Mutating a minibinder against an invasion associated locus B family protein

Our target is an invasion associated locus B family protein from Hyphomicrobiales: MVRPVQLPKGASAISETYGDWIVKCLLDGGAKLCTLGQTQLSKETNQQIFAIELIPRDGKAEGNILMPFGLTLDTGAVVKLDGRDLEQTRFSTCTAQGCLLPVSFPTAVTDTISKAKTLTIAAQNINGGQAVVFNVPLNGFGAALERTIQLGT

Our starting design is a 68-residue minibinder: PRIRYVRADEDPEAFDEFRREFAQRLVLALLSPVFSGERGRELLEFAERLEADHPEEARLIREAYEAQ

The predicted pose of the binder on its target:
Amino acid sequence: MVRPVQLPKGASAISETYGDWIVKCLLDGGAKLCTLGQTQLSKETNQQIFAIELIPRDGKAEGNILMPFGLTLDTGAVVKLDGRDLEQTRFSTCTAQGCLLPVSFPTAVTDTISKAKTLTIAAQNINGGQAVVFNVPLNGFGAALERTIQLGT
Amino acid sequence: PRIRYVRADEDPEAFDEFRREFAQRLVLALLSPVFSGERGRELLEFAERLEADHPEEARLIREAYEAQ
């Protein structure tokens, strides 16, 4: 069995957009790295206000969700799929761009996400702990995930 | 799906810009345990190759990896 060290069509880098989701791969110095993600921008400022970046590995899709500042960190966030609680996760750290929620979605979960309509991340703002909800559009998620795995193999 | 690809031998400037932007995505993902072990070494090697042209991105990758 030959392990691929190339991208299709002799590419050094690939970006593929599937609906709301973007697959990116880089081949550099013989190493191939692929990610799956989406970024949401504020329409008013054109600044990133949310992102999710996932890397499929060993039957899981793992990575982080980037949330904006101004949220209560110690209460974490609830990840919901079509209104049902999927996971509660805690903020791990904050960067200059926002605060990170680690996520790990095994294949059973990603199969369910691929069939769902909405994924939401609910946290509490610092002003009285009111709920702040981010909707993560899922158009193209299943196809993008499958492609990320295929390209990374 | 909308597909874009870059070949480094055809457009090295676009490839280099892609590398810089991709490094930023990896920093976002790296504060996750996904890149421990062998994949961690691949990321550090990627950071080393960035150093001459994109030292800020290389530093961010190394710092994110070390923070794990």
């Amino acid at each position: 069995m030959v392990r691929p060290v190339q991208l299709p069509k002799g590419a050094s880098a690939i970006s593929e957009t599937y609906g709301d989701w973007i697959v990116k791969c880089l081949l550099d110095g013989g190493a191939k790295l692929c990610t799956l993600g989406q970024t949401q921008l504020s329409k008013e400022t054109n600044q990133q206000i949310f992102a999710i970046e996932l890397i499929p590995r060993d039957g899981k899709a793992e990575g982080n969700i980037l949330m904006p500042f101004g949220l209560t960190l110690d209460t974490g966030a609830v990840v919901k799929l079509d209104g049902r609680d999927l996971e509660q996760t805690r903020f791990s750290t904050c960067t200059a761009q926002g605060c990170l929620l680690p996520v790990s979605f095994p294949t059973a979960v990603t199969d369910t996400i691929s069939k769902a309509k909405t994924l939401t991340i609910a946290a509490q703002n610092i002003n009285g702990g009111q709920a702040v909800v981010f909707n993560v559009p899922l158009n193209g998620f299943g196809a993008a995930l499958e492609r990320t795995i295929q390209l990374g193999t | 799906p909308r597909i874009r690809y870059v070949r480094a031998d055809e457009d090295p400037e676009a490839f280099d810009e892609f590398r810089r932007e991709f490094a930023q995505r990896l920093v976002l993902a790296l504060l996750s345990p996904v890149f421990s072990g062998e994949r961690g070494r691949e990321l550090l090697e990627f950071a080393e190759r960035l150093e001459a042209d994109h030292p800020e991105e290389a530093r961010l990758i190394r710092e994110a990896y070390e923070a794990q």

The site consists mostly of beta strands. The binder's opening strand pairs, backbone to backbone, with target residues S12 to T17. Its first helix lies across target K24, C25, L26, L33 and T35 and continues toward I55 and N64. Its second helix passes the target's charged R57 and D28.

Every structure and outcome here is a model's prediction, plausible but never measured. We compare each variant with the best design so far, which we call the working design. Mutations always refer to the binder.

1. We begin with R7H, F15L and R39A. Binder R7 hydrogen-bonds to the backbone of target K9, F15 rests on target S12, A13, L26 and D28, and R39 sits near the like-charged target R57. Given these mutations, predicted binding stays about level, so we keep the starting design. H7 preserves the hydrogen bond, L15 touches only target S12, and A39 has no steady partner. Relief from repulsion may offset the lost packing.

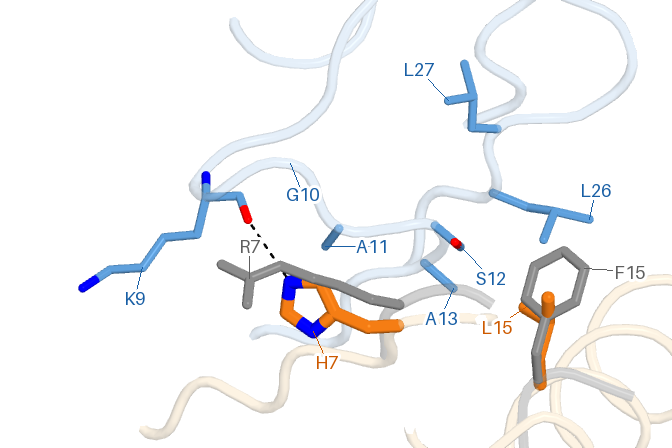
F15L and R7H near target K9, A11, S12 and L26, with old side chains gray, new ones orange and target residues blue. Each close-up shows one of several predicted models, with close polar atoms joined by dashes; the description keeps to bonds found in a majority of the models.

2. Now we combine F15L and R39A with L28A. Binder L28, in the first helix, lies against target E53 and L66, and its backbone hydrogen-bonds to target N64. The predicted verdict is stabilizing for binding, and this becomes the working design. A28 keeps only the backbone bond, L15 again touches target S12, and A39 meets target R57. Binder S32 gains a hydrogen bond to target N64. Less bulk and less repulsion may let the helices settle, though no mutation is tested alone.

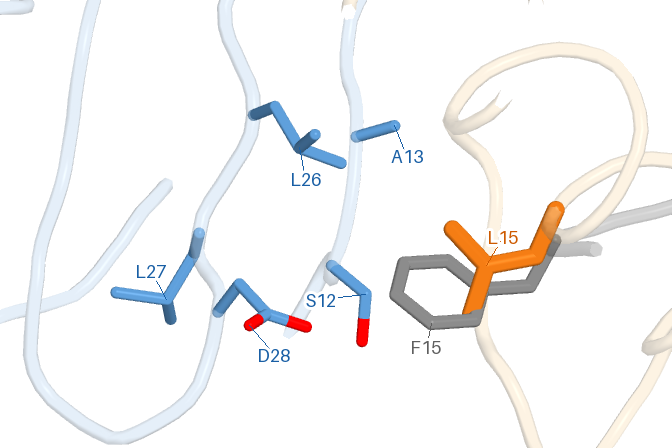
F15L beside target S12, A13, L26 and D28.

3. Next is F46L, in the second helix, where the ring nestles among target L26, A31, K32 and L33. Predicted affinity turns out far lower. The leucine only grazes target D28, and binder L50 loses its contact with that residue. Being hydrophobic is apparently not enough here: the patch seems to need the ring's reach and breadth.

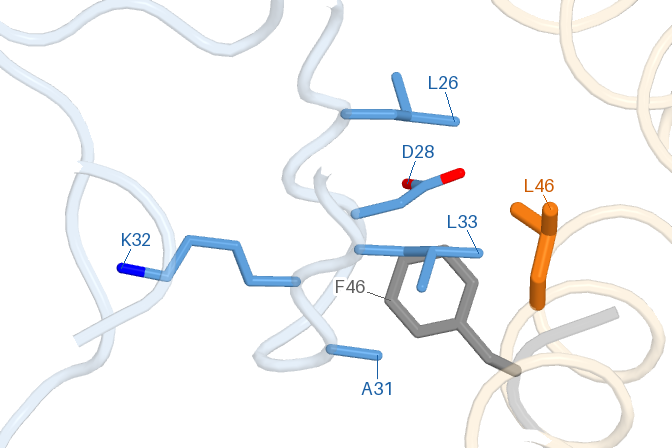
F46L among target L26, D28, A31, K32 and L33.

4. Consider A8T, F35H and A39Q. Binder A8 brushes target S12, F35 covers target I55, E62 and G63, and A39 leans on target R57. Of the two designs, the better predicted binder is the working design, by a wide margin. T8 finds no steady partner, while H35 and Q39 make only glancing contacts. More polar side chains may pack poorly around target I55, but we cannot divide the loss among the mutations.

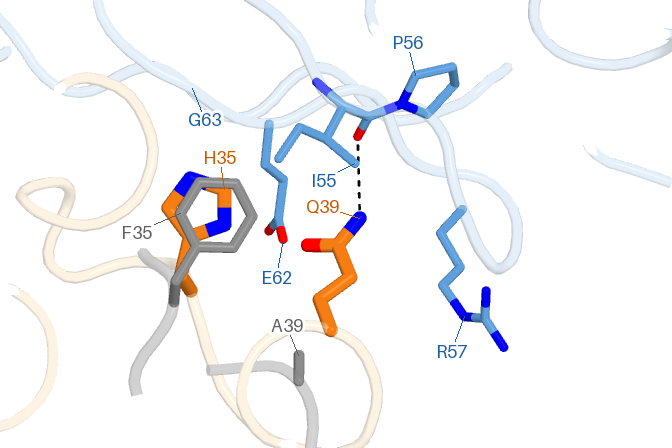
F35H and A39Q near target I55, R57, E62 and G63.

5. Take F22N alone. From the first helix, binder F22 spreads over target K24, C25, L26, L33 and T35. Swapped into the working design, asparagine is predicted to impair binding severely. The binder can no longer be placed reliably, so we have no new contacts to read. A small polar amide probably cannot replace a ring on this largely nonpolar surface.

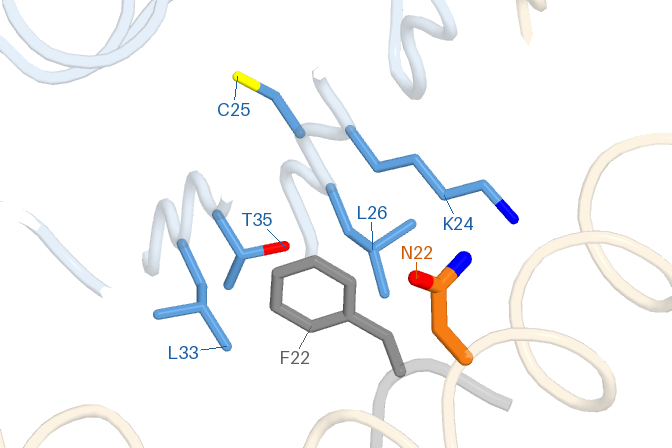
F22N with target K24, C25, L26, L33 and T35.

6. Here we have R7H, E21K and P33D. Binder R7 touches target K9 and bonds to its backbone, E21 skims target K24, and P33 rests on target S92. We mark this as probably a better binder and carry all three mutations forward. H7 keeps the bond and meets target A11, while K21 and D33 have no steady partners. Binder A28 now touches target L100, the L31 backbone bonds to target S92, and S32 reaches target P102, as A28 and S32 give up their bonds to target N64. The gain may come from this reseating of the helix end.

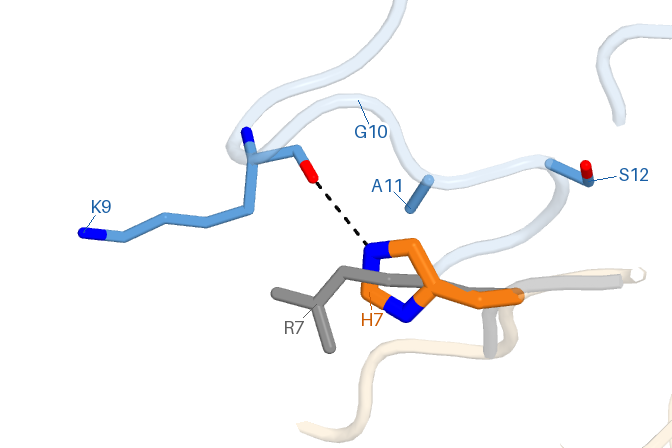
R7H beside target K9, G10, A11 and S12.

7. We move to the third helix for I61A. Binder I61 has no steady contact with the target. Given this mutation, predicted binding rises, and the variant becomes the working design. A61 has no partner either. Elsewhere, binder A39 meets target R57 and R49 meets target A31, while binder R25 loses its salt bridge to target E53. These shifts do not clearly explain the gain, which may arise indirectly from how the helices pack together.

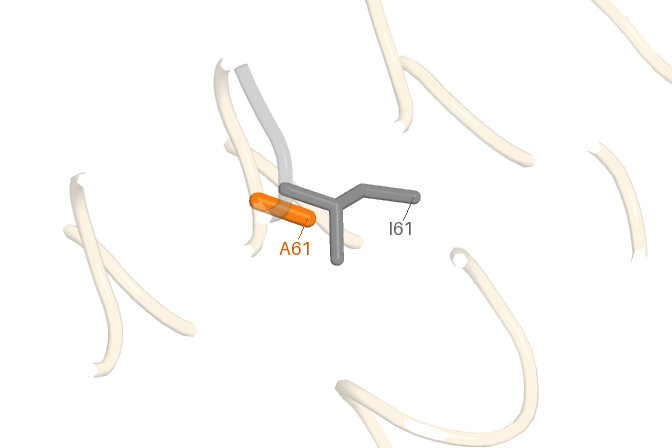
I61A, with no target residue close enough to draw.

8. This variant carries Y5V, H7D and F46Q. Binder Y5 spans target P8, K9, A11 and I14, H7 bonds to the backbone of target K9, and F46 occupies the patch around target L33. The computed verdict is strongly destabilizing for binding. V5 retains only target I14, D7 loses steady contact, and Q46 merely skims its patch. The strand and second helix both lose packing, and either could account for the drop.

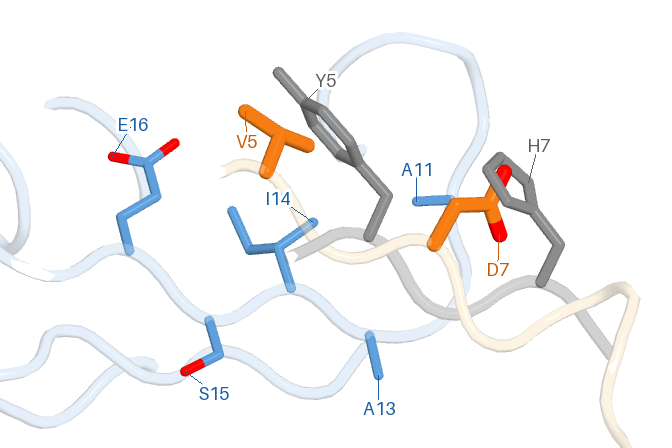
Y5V and H7D near target A11, A13 and I14, with the old binder laid onto the new pose.

9. Now come R19Q, L31Y and S32E. Binder R19 forms a salt bridge with target D28. Binder L31 touches target T93 and L100 and bonds to S92, while binder S32 sits against target P102. Modelled affinity turns out much lower. Q19 still touches target L26 but loses the bridge, Y31 has no steady contact, and E32 lies against target T93. The missing charge and the extra bulk at the helix end are both plausible causes.

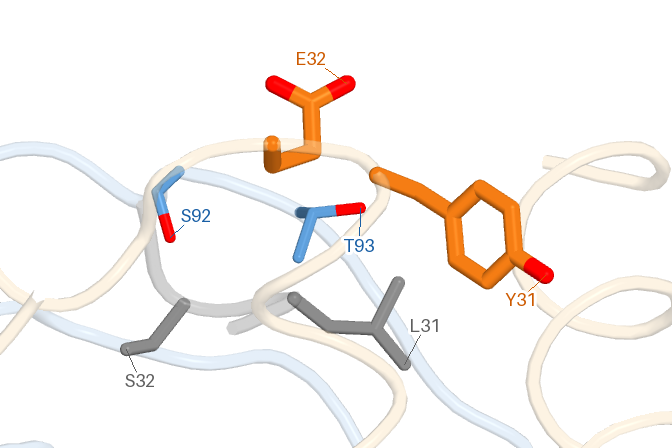
S32E and L31Y near target S92 and T93, with the old binder laid onto the new pose.

10. We try L31F, V34A and A39V. Binder L31 lies on target T93 and L100, V34 on target E62, G63 and P102, and A39 on target R57. Between this variant and the working design, the predictions strongly favor the working design. F31 trades the leucine's contacts for target T95, A34 loses target E62, and V39 stays on target R57. As with tyrosine, a ring at binder position 31 may fit poorly, although neither variant isolates it.

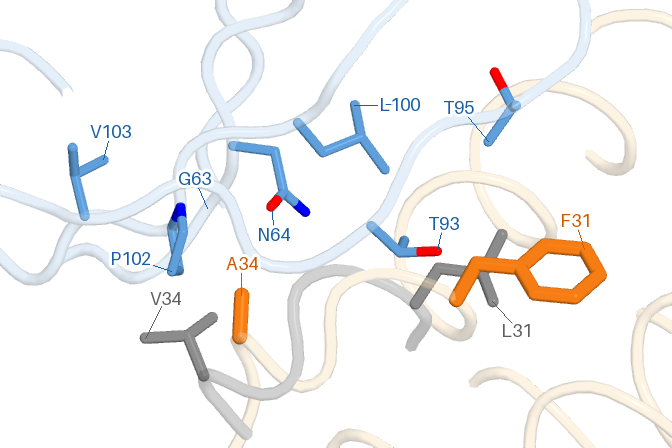
V34A and L31F near target G63, T93, T95, L100 and P102.

11. Next we take R2F, F22V and F35A. Binder R2 pairs with target T17 through its backbone, F22 covers the patch around target C25, and F35 rests on target I55, E62 and G63. Put into the working design, these mutations are expected to impair binding greatly. F2 keeps the backbone pairing, but V22 reaches only target L26 and A35 loses steady contact. Shrinking both rings probably leaves too much surface uncovered.

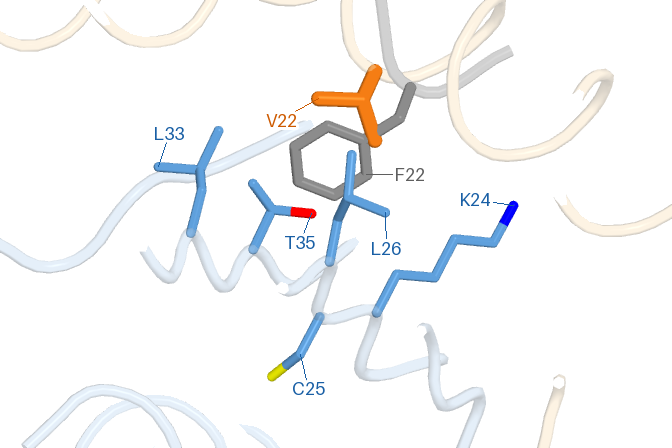
F22V with target K24, C25, L26, L33 and T35.

12. Consider I3A, R4Y and V34I. Binder I3 lies on target I14 and E16, R4 pairs with the backbone of target S15, and V34 touches target E62, G63 and P102. We note this one as probably a worse binder. Y4 keeps the pairing and adds packing, and I34 extends to target V103 and S104. However, A3 hardly reaches the target, and binder L31 lets go of target S92 and T93. The new contacts apparently do not repay those losses.

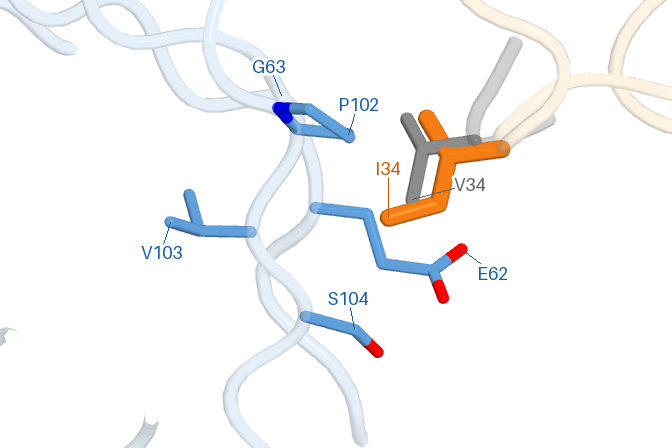
V34I among target E62, G63, P102, V103 and S104.

13. Here the mutations are I3S, R25H and L43W. Binder I3 covers target I14 and E16, R25 touches target E53 near the positive K24, and binder L43 lies on target L33 and I55. With these mutations, predicted binding drops sharply. H25 adds target I55 and W43 adds target T35, but S3 makes only light contact and binder F18 loses target C25. The bulky tryptophan may disturb nearby packing, or the strand may miss its isoleucine.

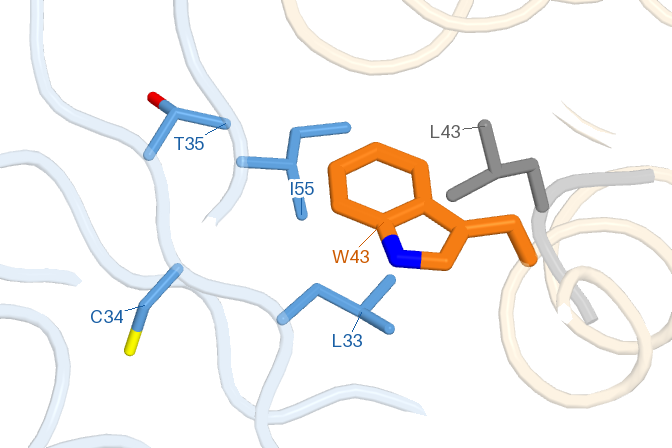
L43W beside target L33, C34, T35 and I55.

14. We return to the second helix with F46R, replacing the ring that touches target L26, A31, K32 and L33. Our predicted verdict is heavily destabilizing for binding. R46 hydrogen-bonds to the backbone of target K32 but packs against only L33, and binder R49 loses its bond to target D28. As with leucine and glutamine, the likely problem is the loss of a broad nonpolar face, for which a new hydrogen bond seems a poor substitute.

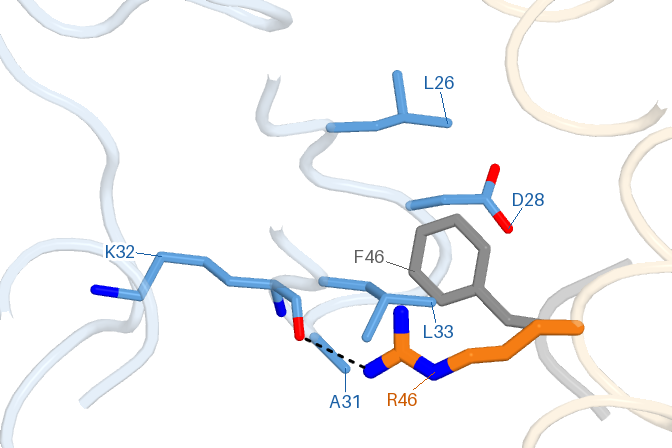
F46R among target L26, D28, A31, K32 and L33.

15. Now take I3R, V34A and A39G. Binder I3 contacts target I14 and E16, V34 contacts target E62, G63 and P102, and A39 contacts target R57. Predicted affinity turns out essentially unchanged, so the working design stays. R3 forms a salt bridge with target E16 but also approaches the positive target R147. A34 keeps only target P102, and G39 just brushes target R57. Gains and losses may roughly cancel.

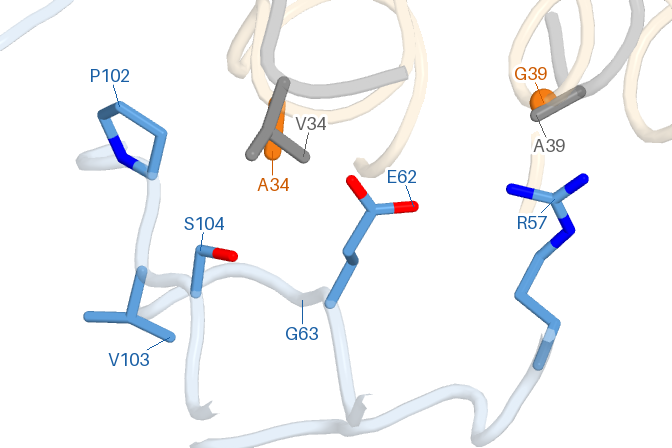
V34A and A39G near target R57, E62, G63 and P102.

16. This variant combines R4Y, H7S and F22V. Binder R4 and H7 bond to the target backbone at S15 and K9 respectively, and binder F22 spans the patch around target C25. Of the two designs, the working design is by far the better predicted binder. Y4 keeps the strand pairing, S7 loses its hydrogen bond, and V22 again touches only target L26. The missing ring is a likely contributor, since every replacement of it has accompanied a large drop.

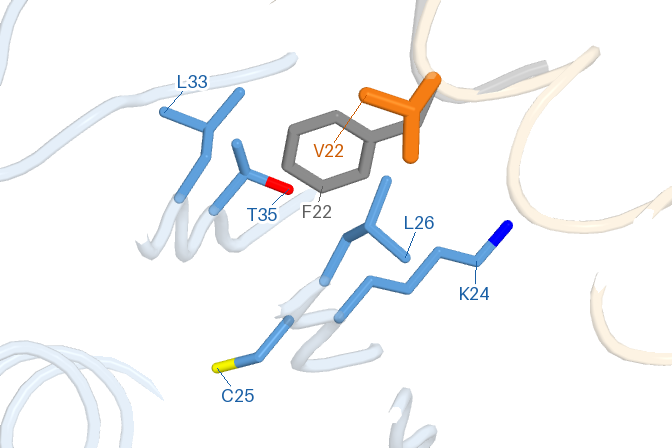
F22V beside target K24, C25, L26, L33 and T35.

17. Next are R2F, L26F and S32D. Binder R2 pairs with target T17, the binder's own L26 touches target L33, and binder S32 touches target P102. Introduced into the working design, they greatly impair modelled binding. F2 and F26 keep their predecessors' contacts, and D32 hydrogen-bonds to target N64. Binder F18 loses target C25, however, and L31 loses its bond to target S92. Added bulk or charge may unsettle the first helix.

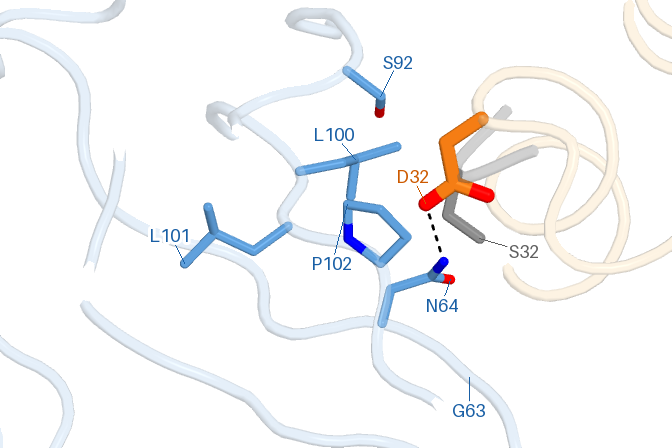
S32D near target N64, S92, L100 and P102.

18. Take S32A by itself, which removes a hydroxyl from the residue resting on target P102. We mark it as probably a much worse binder. A32 still touches target P102 and adds N64, while the distant binder R49 loses contacts with target D28 and A31. The local contacts do not explain so large a loss. Perhaps the hydroxyl helps shape the end of the helix, as serine often does.

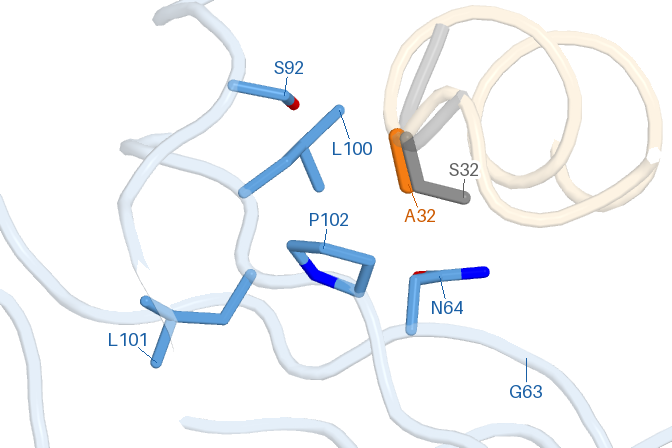
S32A near target N64, S92, L100 and P102.

19. Now consider F18L. Binder F18 bridges two target strands, touching A13 and I14 on one and K24, C25 and L26 on the other. Given leucine here, predicted binding drops steeply. L18 only grazes target A13, and neighboring binder F22 loses target T35. The ring probably both spans the strands and helps seat the rest of the helix.

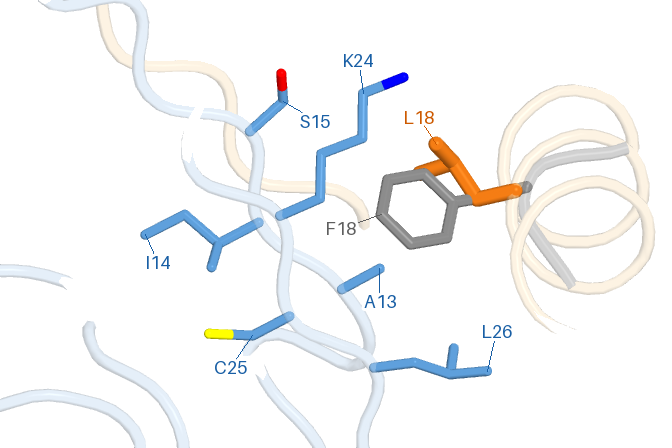
F18L among target A13, I14, K24, C25 and L26.

The best design overall is variant 7, carrying R7H, F15L, E21K, L28A, P33D, R39A and I61A. It is predicted to bind far better than the starting design, and its interface is modelled with confidence.

Here is its sequence: PRIRYVHADEDPEALDEFRRKFAQRLVAALLSDVFSGEAGRELLEFAERLEADHPEEARLAREAYEAQ

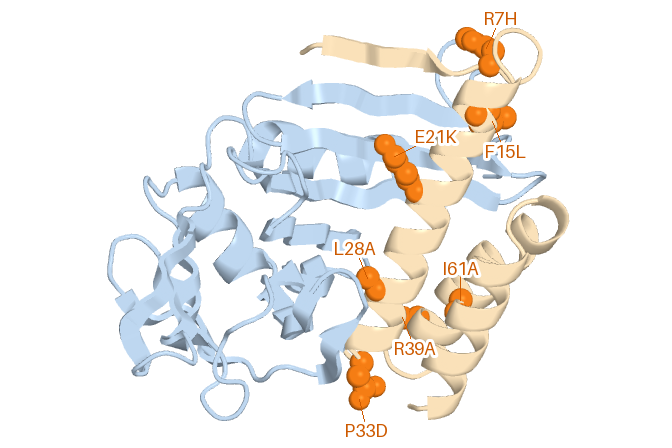
The whole final complex, with the target pale blue, the binder pale orange and side chains that differ from the start as orange spheres.

So what does this target want? Above all, the predictions favor phenylalanine at binder positions 18, 22 and 46, gathered around target L26 and its neighbors. They also favor serine at position 32. Single mutations support each of these choices.

The favored design also pairs its opening strand with target S12 to T17 and keeps a salt bridge from binder R19 to target D28. Combined mutations suggest, less firmly, keeping the binder's aromatic Y5 and F35 and its aliphatic L31. Alanines at binder positions 28 and 39 arrive together in a predicted gain, and alanine at 61 helps from outside the interface.

The predictions discourage shrinking the three central rings or making them polar and, more tentatively, adding bulk at binder positions 31 and 32. They give little reason to chase an isolated polar contact, since the salt bridge from binder R25 to target E53 returns in many variants predicted to bind worse. They favor keeping the broad aromatic packing intact and adjusting the residues around it.